Single-residue replacements in a minibinder against a Sphingomonas winged helix-turn-helix protein

The target is a winged helix-turn-helix domain-containing protein from Sphingomonas.

Target sequence: MSTSDFAPDNDHDDSPAMLRYGDLLMDPTRFKAWRNGRTILLSALQVQLLTLMMARPTHVFSREELEQTLWQGRTLEMANLRTCFRRLRHALNAPGESELICNVRQQGYALSAAESAL

Starting binder sequence: SERILRILSAVVISTIIRGGKLSEEDFEELIEKPEEFLKKHGFPPLSPKILRELRRVLREMKEAAEEASQ

Predicted starting complex, target first:
Amino acid sequence: MSTSDFAPDNDHDDSPAMLRYGDLLMDPTRFKAWRNGRTILLSALQVQLLTLMMARPTHVFSREELEQTLWQGRTLEMANLRTCFRRLRHALNAPGESELICNVRQQGYALSAAESAL
Amino acid sequence: SERILRILSAVVISTIIRGGKLSEEDFEELIEKPEEFLKKHGFPPLSPKILRELRRVLREMKEAAEEASQ
Repeated sequence: MSTSDFAPDNDHDDSPAMLRYGDLLMDPTRFKAWRNGRTILLSALQVQLLTLMMARPTHVFSREELEQTLWQGRTLEMANLRTCFRRLRHALNAPGESELICNVRQQGYALSAAESAL
Repeated sequence: SERILRILSAVVISTIIRGGKLSEEDFEELIEKPEEFLKKHGFPPLSPKILRELRRVLREMKEAAEEASQ
């Protein structure tokens, strides 16, 4: 009888929950997302940005707000942030899919609510 | 919120783990001096809220690992 619980069981511990927004599903700790059956591999920064944005889908995140939320003080990551968002948009969109991330001119970045909701 | 901070902290930890296996000495260094460890491995300085949650998650992982080694 069952003292064969030798290996620890991780399925109840502090693993983060999956995050969902429209047709996008993301597992933050495995650095993966899925959209319409397609697997999308993400960088650590892309996962962090999506996590923040998926928690507040109607919010426009300025570059300053993202920096202050993720890092201490101003960093040289600002150039990385713009490149990261460009790559993230390309990773999230296959031909024929609506864009999930929009650049709100002179304000920042937001999840695209109307197109994701369809 | 606390859930989002916990997820962001877990992402940092997952990033470190994907960079290679951590020896017990590496893991103890990370727990004791997380800011120095992160800087040494090329991470930007984390916000205070994320860093606090990171320390909390690391402590929980250490406790879980000690239980698993029994």

All structures and binding outcomes here are computed predictions, and none rests on an experimental measurement.

1. Put simply, tyrosine in place of Arg18 is predicted to make the binder hold the target far less tightly. In the starting design, this arginine in the binder's first helix lies against target Phe31 and hydrogen-bonds to the backbone of target Arg30. The variant has no reliable bound arrangement, perhaps because a rigid ring cannot follow the path of arginine's long, flexible side chain. The starting design remains the running best.

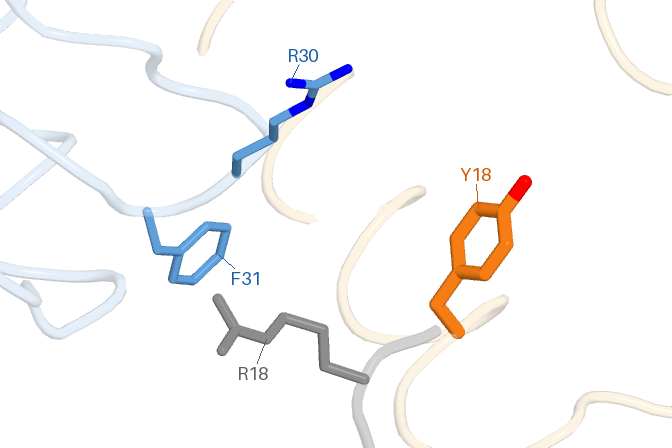
Tyrosine in place of binder Arg18, overlaid on the earlier pose near target Arg30 and Phe31, with the old side chain gray, the new one orange and target residues blue. These views use one predicted model apiece and draw its polar contacts as dashes; the text goes by what most predictions agree on, which may be fewer bonds.

2. According to the computation, leucine in place of Ile4 appears to compromise binding severely. Binder Ile4, early in the first helix, rests on Thr51 and Ala55 of a target helix, whereas the leucine variant cannot be placed with confidence. The two side chains are equal in size and similarly hydrophobic, which suggests that the position of the branch matters here.

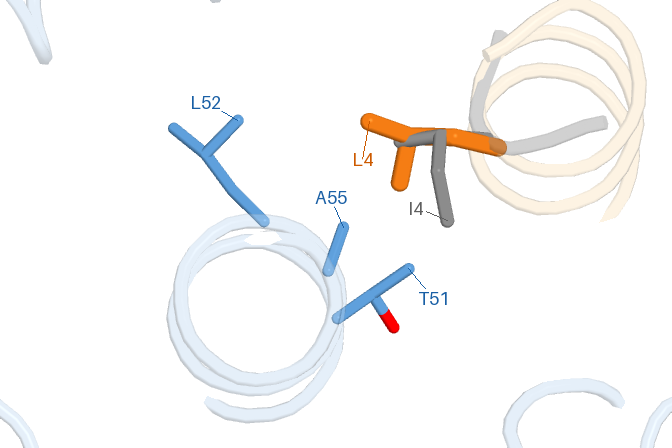
Leucine in place of binder Ile4, with target Thr51, Leu52 and Ala55.

3. Histidine in place of Leu8 is classed as strongly reducing predicted affinity. From the first helix, binder Leu8 nestles among target Gln48, Thr51, Leu52 and Leu70. With histidine, no dependable complex emerges. A polar ring probably suits this largely nonpolar site poorly, since burying its nitrogens is costly unless they find hydrogen-bond partners.

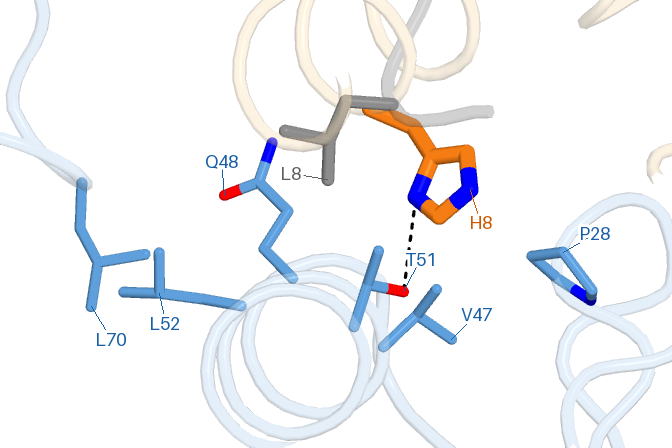
Histidine in place of binder Leu8, among target Gln48, Thr51, Leu52 and Leu70.

4. Glutamine in place of Leu46 is expected to make the binder stick much less tightly. This binder loop residue only grazes target Leu70, Trp71 and Gln72, yet replacing it leaves the binding mode uncertain. Such light contact does not readily explain the loss, although leucine may provide nonpolar cover or support for the loop that an amide cannot.

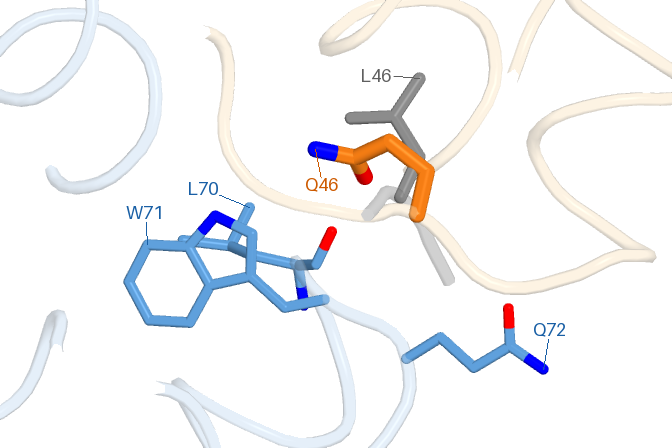
Glutamine in place of binder Leu46, overlaid on the earlier pose beside target Leu70, Trp71 and Gln72.

5. In the model, tryptophan in place of Val11 appears to weaken binding greatly. Binder Val11 sits in the first helix and fits against target Pro28, Val47 and Gln48. The variant finds no convincing position on the target. The likely reason is steric, as an indole needs far more room than a valine side chain.

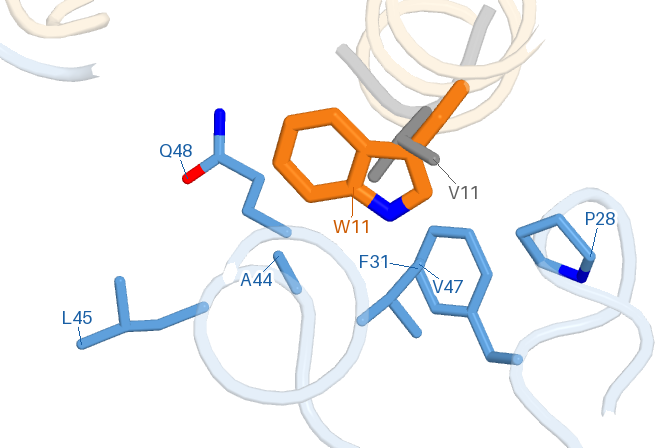
Tryptophan in place of binder Val11, with target Pro28, Phe31, Val47 and Gln48.

6. For phenylalanine in place of Arg6, the prediction is a large drop in affinity. Binder Arg6 belongs to the first helix but makes no consistent contact with the target, and the variant's placement is too uncertain to reveal new ones. The contacts do not explain this result.

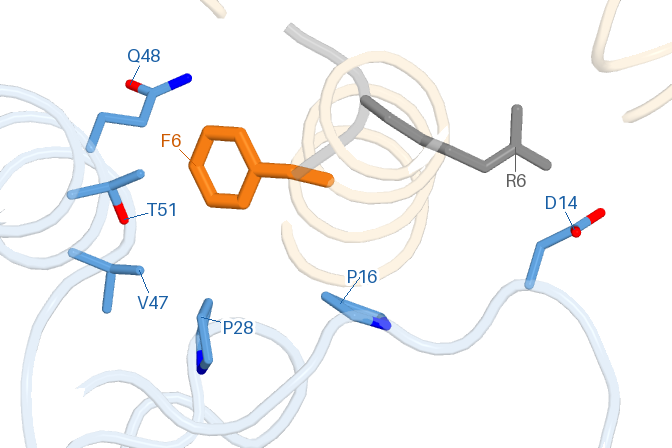
Phenylalanine in place of binder Arg6, overlaid on the earlier pose with target Asp14, Pro16 and Pro28.

7. In short, lysine in place of Ile4 is predicted to loosen the binder's hold greatly. Isoleucine covers target Thr51 and Ala55, while lysine yields no trustworthy bound structure. A long, charged side chain is a poor chemical match for that small patch. Together with the leucine trial, this points to a need for both isoleucine's shape and its nonpolar character.

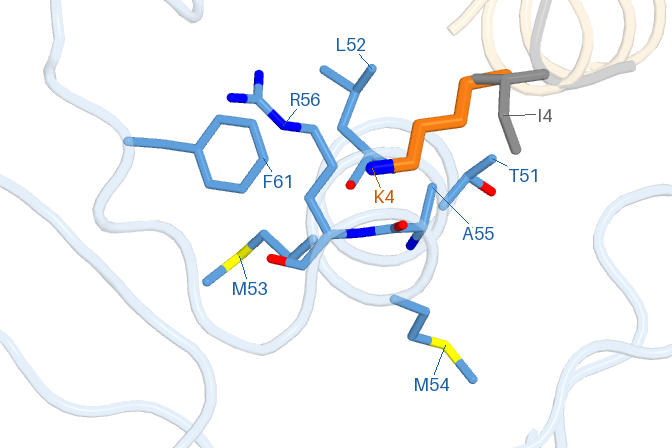
Lysine in place of binder Ile4, overlaid on the earlier pose near target Thr51, Leu52, Ala55 and Arg56.

8. As computed, glutamine in place of Ser47 appears to impair binding badly. This binder loop serine hydrogen-bonds to the backbone of target Thr69, pairs its own backbone with that of target Leu70, and leans on target Trp71. The variant cannot be positioned reliably. Serine's short side chain probably lets the backbones approach closely, whereas glutamine would carry its polar group too far out.

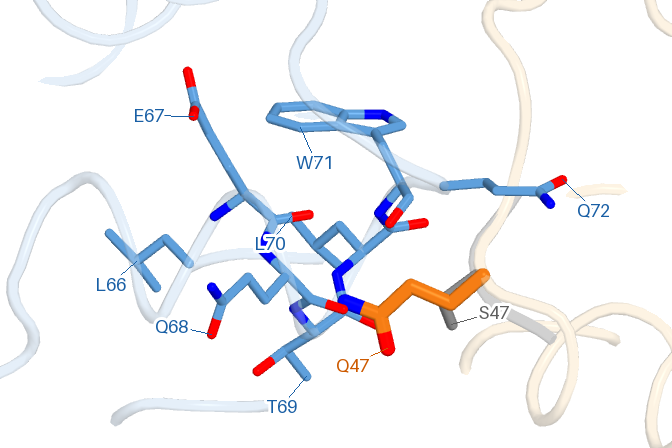
Glutamine in place of binder Ser47, overlaid on the earlier pose beside target Thr69, Leu70 and Trp71.

9. The variant with leucine in place of Val11 is classed as much lower in predicted affinity. Valine's fit against target Pro28, Val47 and Gln48 gives way to an ill-defined complex. Leucine keeps the hydrophobic character and adds just one carbon, so this trial and the tryptophan trial together suggest a site with little room to spare.

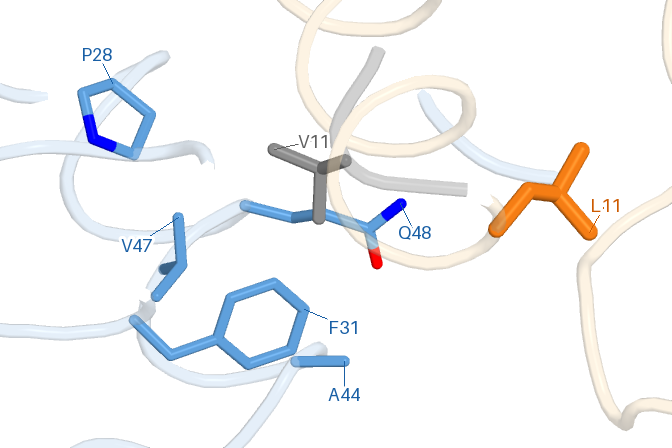
Leucine in place of binder Val11, overlaid on the earlier pose with target Pro28, Val47 and Gln48.

10. Lysine in place of Arg6 makes the modelled binder grip the target far less tightly. Neither side chain touches the target consistently, and the only contact change lies elsewhere, where binder Pro45 now meets target Thr75. That does not account for the decline. Since lysine keeps the positive charge, charge alone seems insufficient to stand in for arginine.

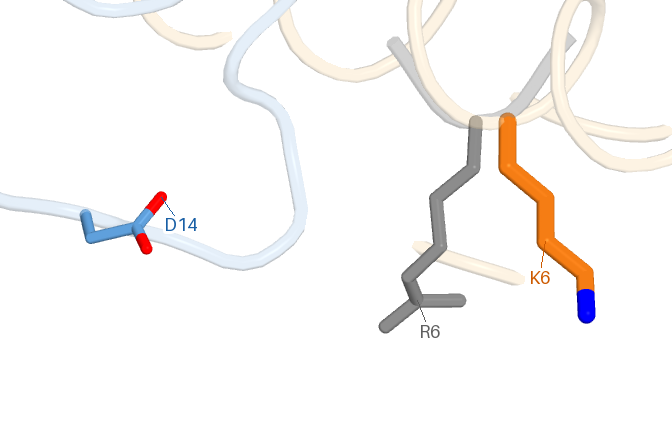
Lysine in place of binder Arg6, with target Asp14.

11. By the calculation, isoleucine in place of Pro45 appears roughly neutral for binding. This binder loop position keeps its backbone-to-backbone hydrogen bond with target Gln72, and isoleucine adds packing against that residue. Elsewhere, binder Leu8 loses touch with target Leu70, and binder Ser14 loses its hydrogen bond to the backbone of target Thr29. The gain and losses may offset each other, or the preserved backbone bond may be what matters most. The starting design is still the running best.

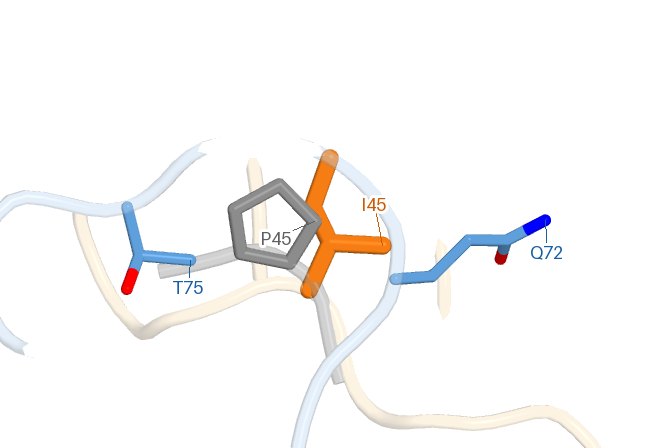
Isoleucine in place of binder Pro45, with target Gln72 and Thr75.

12. Histidine in place of Ile7 is predicted to be strongly affinity-reducing. Binder Ile7 projects from the first helix onto target Leu19, Pro28 and Thr51, where a strand, a loop and a helix come together. The histidine variant settles into no clear binding mode. That mostly nonpolar junction presumably favors an aliphatic side chain over a flat, polar ring.

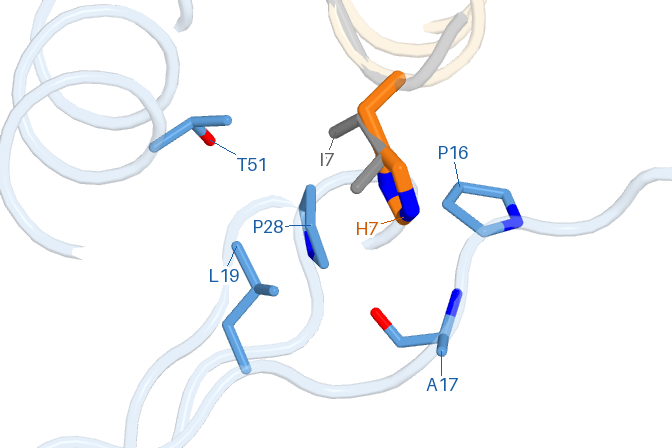
Histidine in place of binder Ile7, overlaid on the earlier pose near target Leu19, Pro28 and Thr51.

13. Put plainly, glutamine in place of Thr15 is expected to make the binder attach much more weakly. Binder Thr15, late in the first helix, touches Ala44 of a target helix. The glutamine variant gives no credible complex from which to read new contacts, and the modest original contact does not show why a neutral amide fares so poorly.

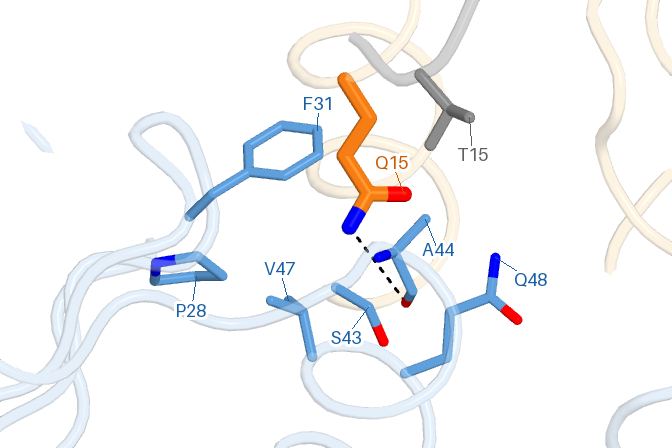
Glutamine in place of binder Thr15, with target Phe31, Ser43 and Ala44.

14. According to the prediction, serine in place of Arg18 appears to undermine binding severely. The variant's position on the target is unresolved, and serine is probably too short to reach target Phe31 or the backbone of target Arg30 as arginine does. With tyrosine also disfavored, the position seems to call for both length and flexibility.

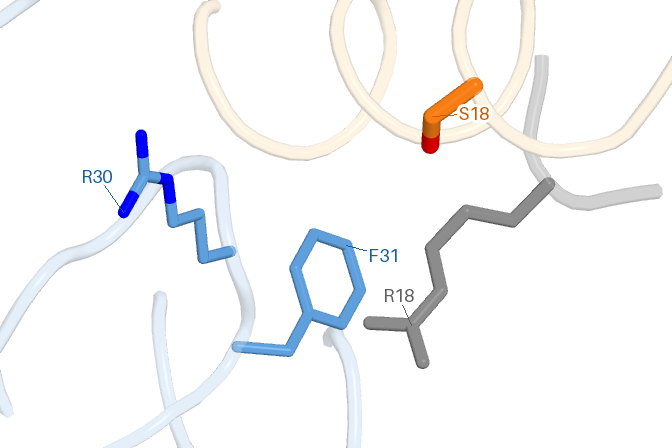
Serine in place of binder Arg18, overlaid on the earlier pose beside target Arg30 and Phe31.

15. With tryptophan in place of Ile7, the computed verdict is a large loss of affinity. Isoleucine fits among target Leu19, Pro28 and Thr51, but tryptophan leaves the binder without a well-defined seat. Extra hydrophobic surface is apparently not enough. As with histidine, a rigid ring may simply be a poor shape for this junction.

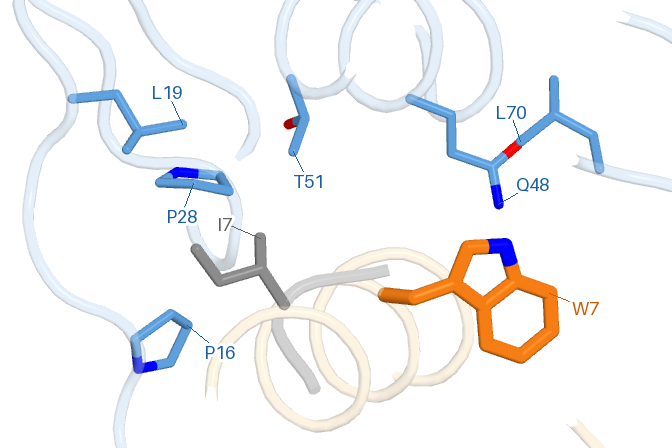
Tryptophan in place of binder Ile7, overlaid on the earlier pose with target Pro16, Leu19, Pro28 and Thr51.

16. Glutamate in place of Thr15 is predicted to make the binder stick more tightly. Like threonine, glutamate rests against target Ala44 and has no other partner, so the contacts do not explain the gain. Glutamine is nearly the same size and fares far worse, which implicates the negative charge, possibly through longer-range attraction to basic target residues. The replacement is carried forward, and this variant becomes the running best.

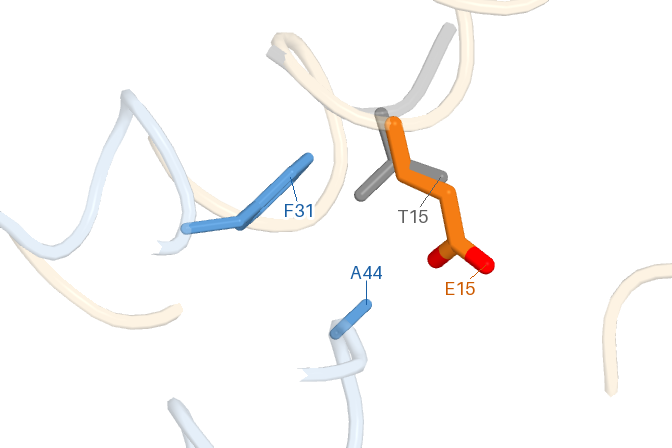
Glutamate in place of binder Thr15, with target Phe31 and Ala44.

17. In the model, tyrosine in place of Leu46 appears to boost binding over the running best, which carries Glu15. Where leucine only brushes the target, tyrosine lies against target Trp71, and its backbone hydrogen-bonds to target Gln72. Neighboring binder Pro44 gives up contact with target Trp71 and Thr75. A broad aromatic ring plausibly engages the indole better than leucine or glutamine can, and may settle the loop for the new hydrogen bond. This replacement is also kept.

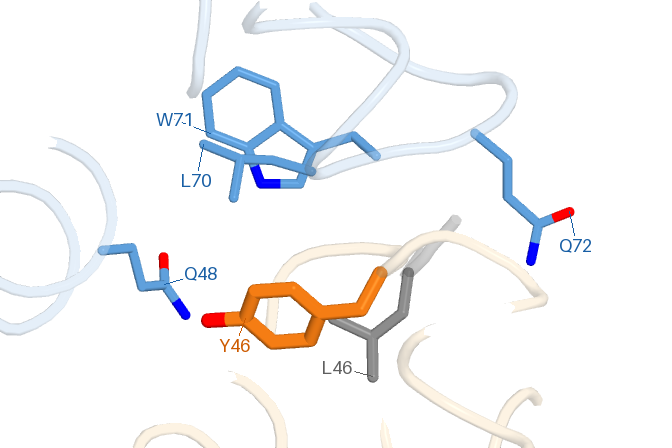
Tyrosine in place of binder Leu46, with target Gln48, Leu70, Trp71 and Gln72.

The best design overall has glutamate in place of Thr15 and tyrosine in place of Leu46. It is predicted to bind far better than the starting design, and its interface is modelled with confidence.

Final binder sequence: SERILRILSAVVISEIIRGGKLSEEDFEELIEKPEEFLKKHGFPPYSPKILRELRRVLREMKEAAEEASQ

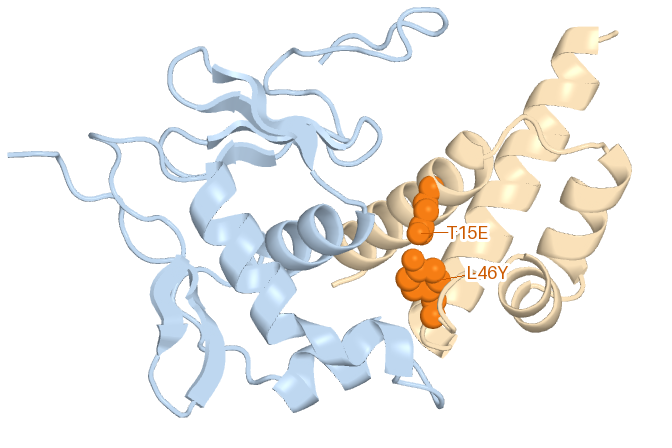
The whole final complex, with the target pale blue, the binder pale orange, and the side chains of binder Glu15 and Tyr46 as orange spheres.

The predictions favor a binder that meets this target with a closely fitted helix and a loop. On the helix, compact branched side chains carry the interface: binder Ile4 on target Thr51 and Ala55; binder Ile7 on target Leu19, Pro28 and Thr51; binder Leu8 on target Gln48, Thr51 and Leu52; and binder Val11 on target Pro28, Phe31, Val47 and Gln48. Farther along, glutamate is preferred at binder position 15, beside target Ala44, while binder Ser14 and the long Arg18 lie against target Phe31. Their initial hydrogen bonds to the target backbone are absent from the final model, so packing may be their more lasting contribution.

In the binder loop, the predictions favor an aromatic tyrosine at position 46 against target Trp71 and a small serine at position 47 that bonds to the backbone of target Thr69 and Leu70. Binder position 45 bonds to target Gln72 through its backbone and accepts proline or isoleucine. Just beyond the loop, binder Pro48 and Ile50 cover target Gln72 and Leu70, respectively.

The changes to avoid, on these predictions, are added bulk, altered branching, rings or charge on the binder's aliphatic helix face; glutamine at binder positions 15, 46 and 47; and tyrosine or serine at position 18. Binder Arg6 is also best retained, although no steady contact with the target explains why.